Biochemist: The target is a heat shock chaperone from Enterobacteriaceae, or one domain of it: MRSAKEAEKALTPFIDRVKALLGERVKDVRLTHRLTDTPAIVSTDADEMSTQMAKLFAAAGQKVPEVKYIFELNPDHVLVKRAADTEDEAKFSEWVELLLDQALLAERGTLEDPNLFIRRMNQLLVS

The starting design is a 65-residue minibinder: PTPAELREDIAKYAGIVRYYEDEIARTRANNPPGDEYAERSVAFLSKLLAFFETLLREAREALAQ

Predicted structure:
Amino acid sequence: MRSAKEAEKALTPFIDRVKALLGERVKDVRLTHRLTDTPAIVSTDADEMSTQMAKLFAAAGQKVPEVKYIFELNPDHVLVKRAADTEDEAKFSEWVELLLDQALLAERGTLEDPNLFIRRMNQLLVS
Amino acid sequence: PTPAELREDIAKYAGIVRYYEDEIARTRANNPPGDEYAERSVAFLSKLLAFFETLLREAREALAQ
Repeated sequence: MRSAKEAEKALTPFIDRVKALLGERVKDVRLTHRLTDTPAIVSTDADEMSTQMAKLFAAAGQKVPEVKYIFELNPDHVLVKRAADTEDEAKFSEWVELLLDQALLAERGTLEDPNLFIRRMNQLLVS
Repeated sequence: PTPAELREDIAKYAGIVRYYEDEIARTRANNPPGDEYAERSVAFLSKLLAFFETLLREAREALAQ
């Protein structure tokens, strides 16, 4: 029976914790409710270079400026809930890195360190 | 990479491929066909799946040489 605003206010400490962890690696961290079985996405705002523009620069052989993304987390997803319930900071960091890498992979089509990603998946989802 | 390293990579990539295949199947089983949000979730998972399927294919091709 809570409004969406009240539920989002209760999650402010989680969002602040993610922001503190990631710092300047992302432009912002937000909640999103427009997903069902997707734990997180990344997006760009109007004043930021899009992934599509970055790909065009790369295809033209130009130096590609870094894209700064907004990290958007689905609070209704089980993986986000497990991250939010994690008290240990080292394990929390592993959850956040996994969620961010999944979102970046879906957006960019590539992953910088696939073996590290697989290790995190196995450690967090098997245990 | 050595053949032993390639076989290890194949096993890891195949495991992740199966994980995302299962997540897609679960999403479809739990939602009516054509549901907009379920389709978005399948599209997201399919991008992840496709990346690891490519790694798996490349590792298998390298081992076969």

Where do they meet?

Structural biologist: The binder's two helices cover a largely hydrophobic helical surface, including target Leu105, Ala106, Phe117, Ile118 and Met121, and a more polar target loop from Arg34 to Pro39. All structures and effects on binding here are computed rather than measured.

Biochemist: What does Leu48Gln do in the binder's second helix?

Structural biologist: Leu48 rests against target Gln102, Leu105 and Ala106. The swap is predicted to be severely damaging. No reliable complex emerges, probably because a polar amide is costly to bury there.

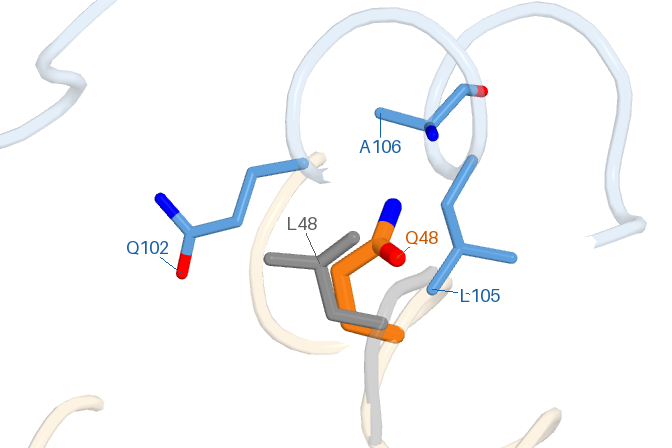
Leu48Gln overlaid on the earlier pose, with the old side chain gray, the new one orange, and target Gln102, Leu105 and Ala106 blue. Only one of the repeated predictions is pictured each time, with dashes for its possible hydrogen bonds; the text follows the consensus of the predictions, so the two can differ.

Biochemist: And Ile16Tyr, in the first helix?

Structural biologist: Ile16 touches target Ile118 and Met121. This mutant underperforms badly in silico and cannot be placed with confidence. The ring may be too bulky.

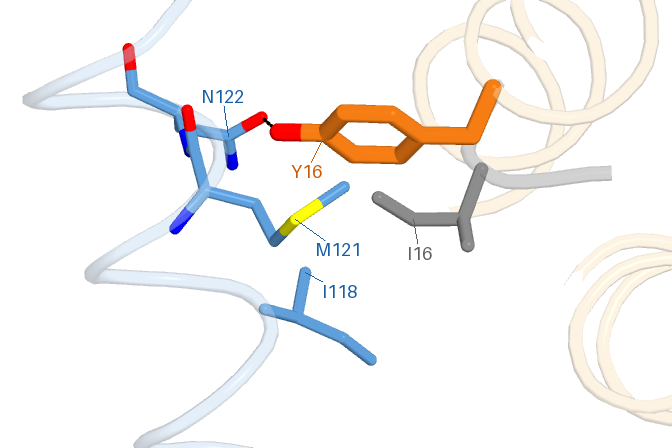
Ile16Tyr with target Ile118, Met121 and Asn122.

Biochemist: What about Lys12Ile with Tyr37Glu?

Structural biologist: Lys12, in the first helix, contacts target Ile118. Tyr37, in the second, meets target Arg34 and forms a backbone hydrogen bond with Thr36. The pair is predicted to be advantageous and is carried forward. Ile12 now meets target Asn122, while Glu37 only grazes target Leu35 and Thr36. Binder Tyr20 gains target Met121, although binder Ile16 and Phe51 lose some contacts. These shifts offer no clear explanation, and neither swap can be credited alone.

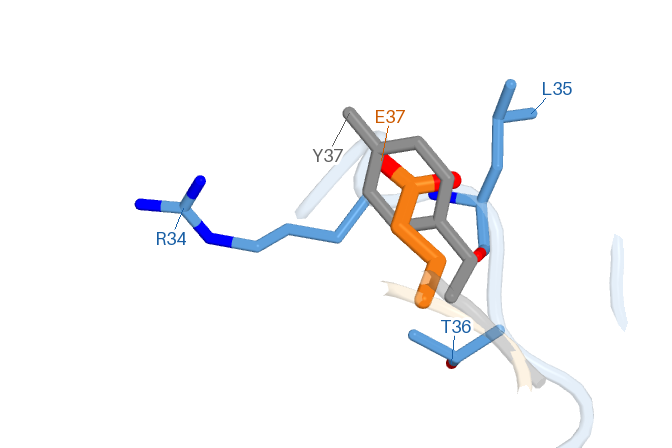
Tyr37Glu with target Arg34, Leu35 and Thr36.

Biochemist: On that background, how do Ile16Tyr and Tyr20Ser fare together?

Structural biologist: Ile16 now lies against target Met121 and Leu125, while Tyr20 touches Met121 and hydrogen-bonds to target Gln102. The combination is computed to be highly unfavorable, leaving the binder's placement uncertain. Shrinking position 20 fails to rescue Tyr16 and may sacrifice a useful bond.

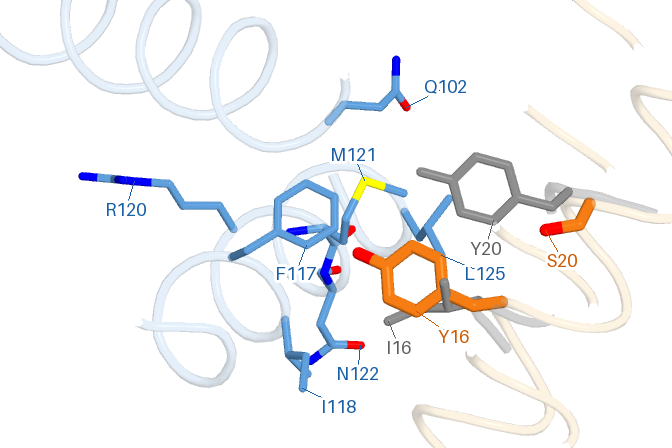
Ile16Tyr and Tyr20Ser overlaid on the earlier pose, near target Gln102, Met121 and Leu125.

Biochemist: What happens with Ala11Glu?

Structural biologist: Ala11, in the first helix, has no lasting target contact. The swap is predicted to be tolerated, without gain, and is not kept. Glutamate also stays clear of the target.

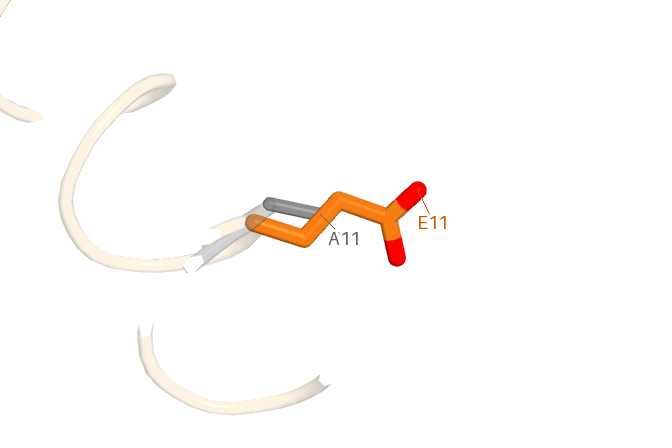
Ala11Glu, with no target residue close enough to draw.

Biochemist: And Phe51Tyr, in the second helix?

Structural biologist: Phe51 leans on target Leu105. In silico the mutant is about level with the best design so far, so phenylalanine stays. Tyrosine keeps that contact, presumably through the ring they share.

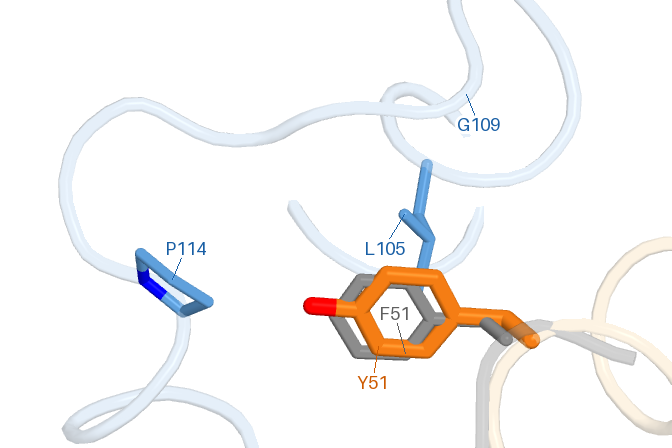
Phe51Tyr with target Leu105, Gly109 and Pro114.

Biochemist: How about Phe51Gln?

Structural biologist: This replaces the same ring beside target Leu105, and it is predicted to be very damaging. No dependable arrangement is found. Given the tyrosine result, the position seems to accept a polar tip provided a broad nonpolar face remains.

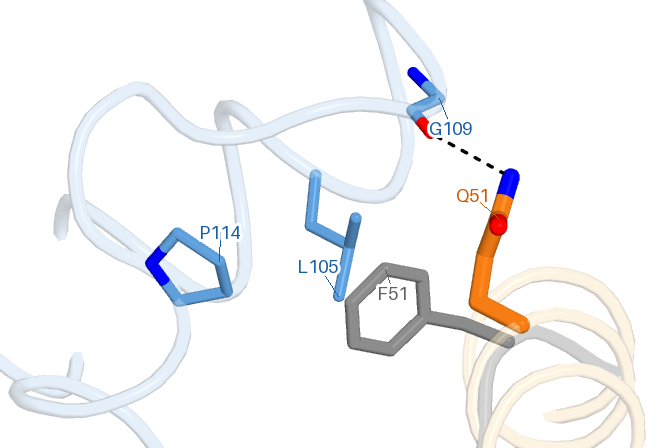
Phe51Gln with target Leu105, Gly109 and Pro114.

Biochemist: What does Lys47Glu do, one turn away?

Structural biologist: Lys47 touches target Ala106. Reversing its charge is computed to be strongly unfavorable, with no convincing complex. That contact alone doesn't explain it, though lysine's long hydrocarbon stem or its charge could matter.

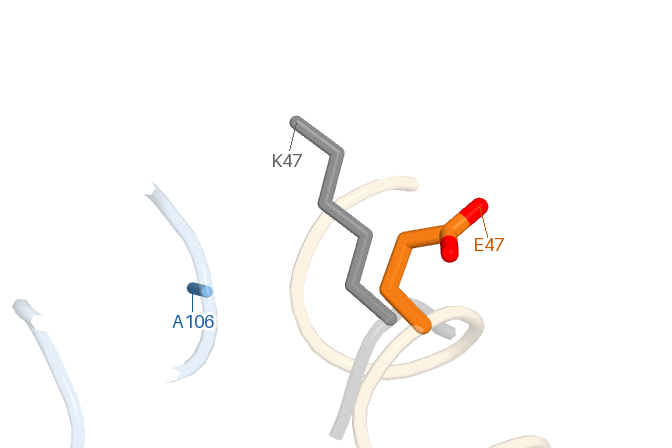
Lys47Glu overlaid on the earlier pose, beside target Ala106.

Biochemist: And Ala62Glu?

Structural biologist: Ala62 sits late in the second helix, without steady target contact. The swap is computed to be neutral and is left behind. Glutamate likewise stays outside the interface.

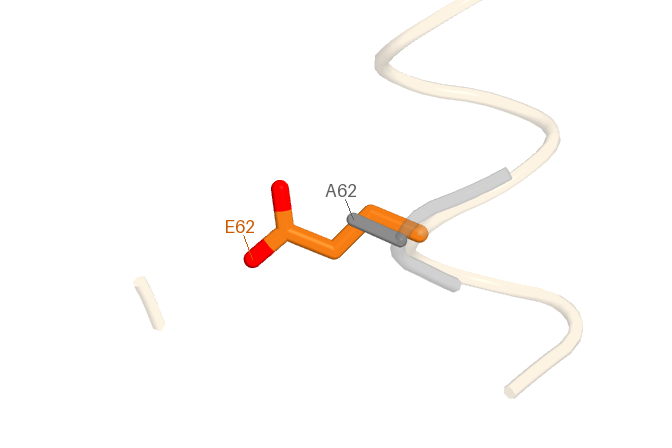
Ala62Glu, with no target residue near enough to show.

Biochemist: What about Tyr19Arg plus Leu48Lys?

Structural biologist: Tyr19 covers target Met121 and Leu125, and Leu48 meets target Gln102, Leu105 and Ala106. The mutant greatly underperforms in silico. Its docking is unresolved, plausibly because both swaps put charge on hydrophobic surface, though their effects can't be separated.

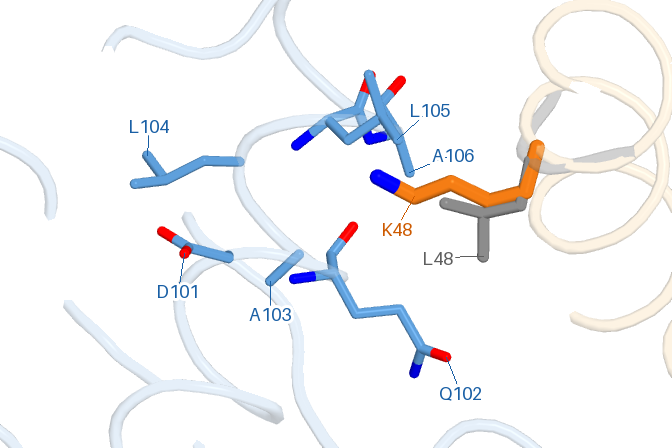
Leu48Lys overlaid on the earlier pose, near target Gln102, Leu105 and Ala106.

Biochemist: How do Glu37Arg and Ser41Arg fare opposite the target loop?

Structural biologist: Binder Glu37 brushes target Leu35 and Thr36, and Ser41 hydrogen-bonds to the backbone of target Asp37. Together the swaps are predicted to be severely damaging. No trustworthy placement results. Arginine may crowd the loop at position 41, or the added positive charge may interfere.

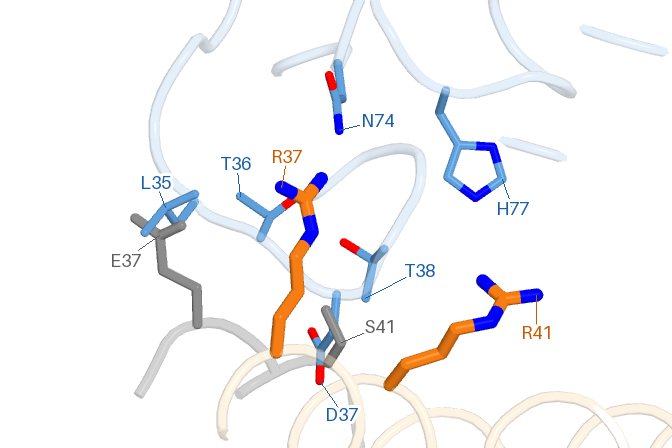
Ser41Arg and Glu37Arg with target Leu35, Thr36, Asp37 and Thr38.

Biochemist: And Ile16Trp with Phe52Tyr?

Structural biologist: Ile16 contacts target Met121 and Leu125, while Phe52, in the second helix, contacts target Phe117 and Ile118. This pair is computed to be highly unfavorable, and its contacts are uncertain. Excess bulk at 16 would fit the Ile16Tyr result, but a buried hydroxyl at 52 could contribute.

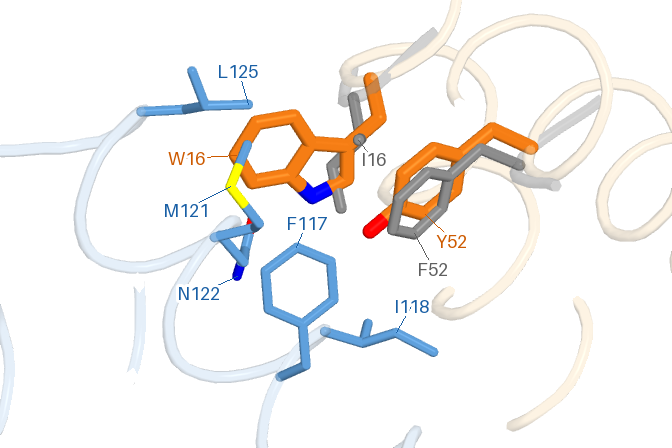
Ile16Trp and Phe52Tyr overlaid on the earlier pose, near target Phe117, Ile118, Met121 and Leu125.

Biochemist: What does Leu45Phe do?

Structural biologist: Leu45, in the second helix, makes no steady target contact. The mutant outperforms the best design so far in silico and replaces it. Phe45 reaches target Asp37 and Pro39, and the hydrogen bond to Asp37 passes from binder Thr27 to binder Asn31. The larger ring probably spans a gap that leucine cannot, and proline is a good partner for an aromatic face.

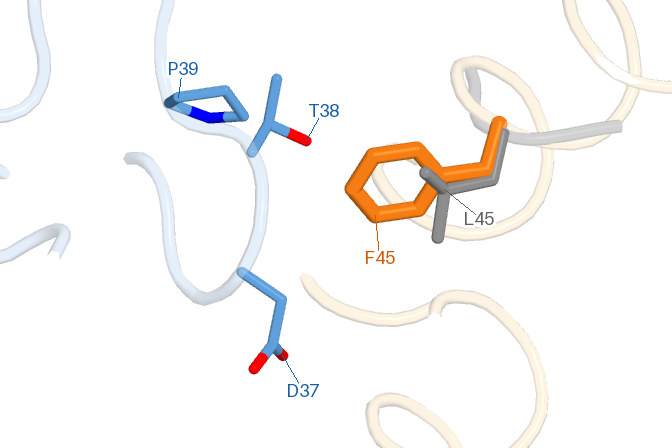
Leu45Phe with target Asp37, Thr38 and Pro39.

Biochemist: From there, what about Ile12Leu with Phe51Tyr?

Structural biologist: Ile12 touches target Asn122, and Phe51 target Leu105. Both together are predicted to be tolerated, with no real advantage, so neither is kept. Those contacts persist and Leu12 adds target Ile118, while nearby packing shifts. Such similar side chains seem to do much the same job.

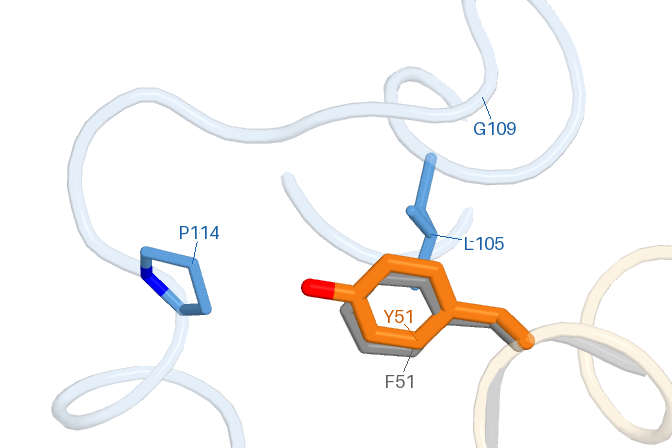
Phe51Tyr beside target Leu105, Gly109 and Pro114.

Biochemist: And Ser41Thr with Phe45Leu?

Structural biologist: Ser41 now hydrogen-bonds to target Thr36 and Thr38, and Phe45 lies on target Asp37 and Pro39. This mutant underperforms in silico. Thr41 touches Asp37 and bonds to Thr38 but not Thr36, Leu45 loses touch with the loop, and binder Thr27 and Asn31 release Asp37. Removing the ring likely contributes, while threonine's share is unclear.

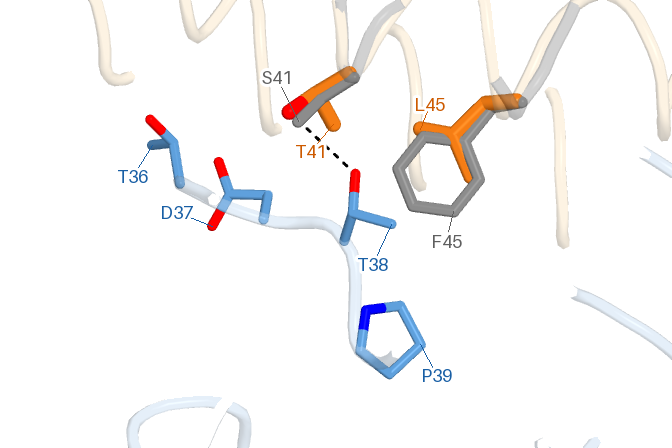
Ser41Thr and Phe45Leu with target Thr36, Asp37, Thr38 and Pro39.

Biochemist: What happens with Ser41Tyr alone?

Structural biologist: It replaces the serine bonded to target Thr36 and Thr38, and is computed to be very unfavorable. The binder finds no well-defined position, suggesting there is too little room against the loop for a ring here.

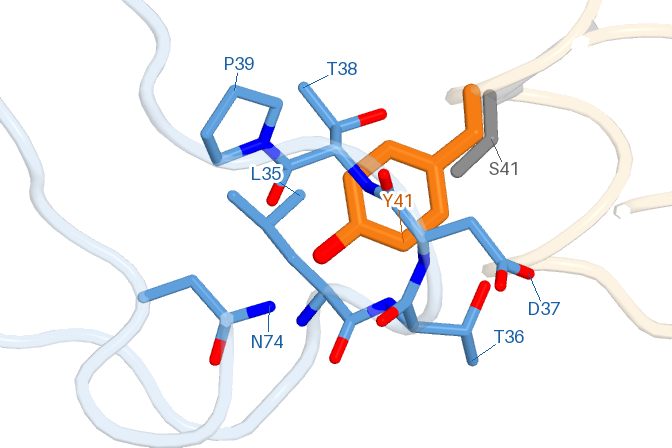
Ser41Tyr overlaid on the earlier pose, near target Thr36, Asp37 and Thr38.

Biochemist: How about Leu48Phe with Phe52Tyr?

Structural biologist: Leu48 sits against target Gln102, Leu105 and Ala106, and Phe52 against target Phe117 and Ile118. In silico, the mutant underperforms by a wide margin and yields no reliable complex. Crowding at 48, a hydroxyl at 52, or both could be responsible.

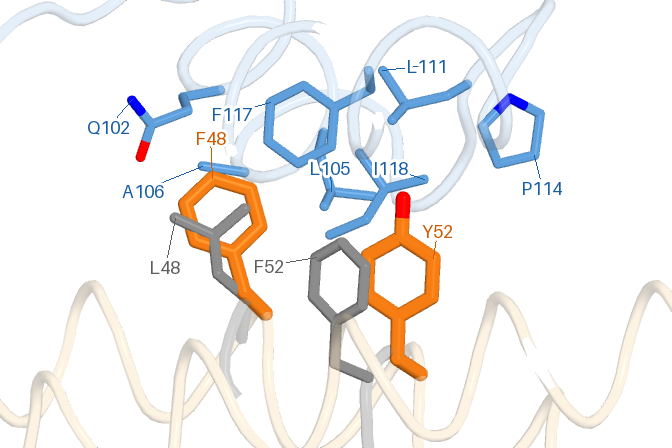
Leu48Phe and Phe52Tyr with target Gln102, Leu105, Ala106, Phe117 and Ile118.

Biochemist: Which design comes out best overall?

Structural biologist: The one carrying Lys12Ile, Tyr37Glu and Leu45Phe, which far outperforms the start in silico and has a confidently predicted interface: PTPAELREDIAIYAGIVRYYEDEIARTRANNPPGDEEAERSVAFFSKLLAFFETLLREAREALAQ

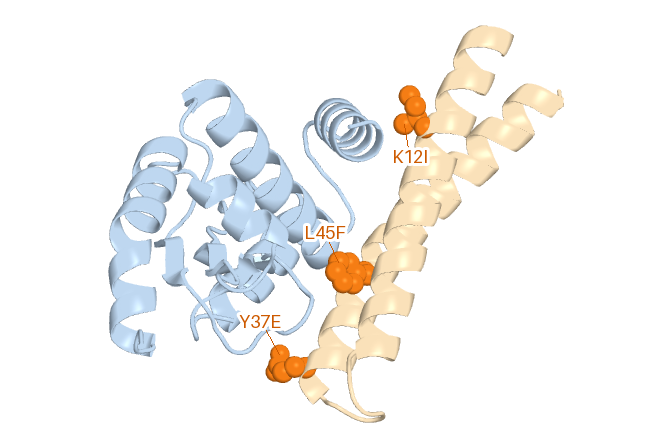
The final complex, with the target pale blue, the binder pale orange, and side chains that differ from the start as orange spheres.

Biochemist: So what does this target want from a binder?

Structural biologist: Against the target's helices, the predictions favor closely fitted hydrophobic side chains. That means aliphatic binder residues at 16 and 48, a ring at 51, either phenylalanine or tyrosine, and lysine retained at 47. Binder Tyr19, Tyr20 and Phe52 complete that face, with Tyr20 bonding to target Gln102, although they are only swapped alongside other residues. Against the target loop, the predictions favor a small hydrogen-bonding serine at binder position 41 and phenylalanine at 45. Binder Ile12 and Glu37 are favored as a pair, while positions 11 and 62 accept glutamate without benefit. The predictions argue against bulky residues at 16 or 41, glutamine at 48 or 51, glutamate at 47 and, less directly, charge on the hydrophobic contacts at 19 and 48.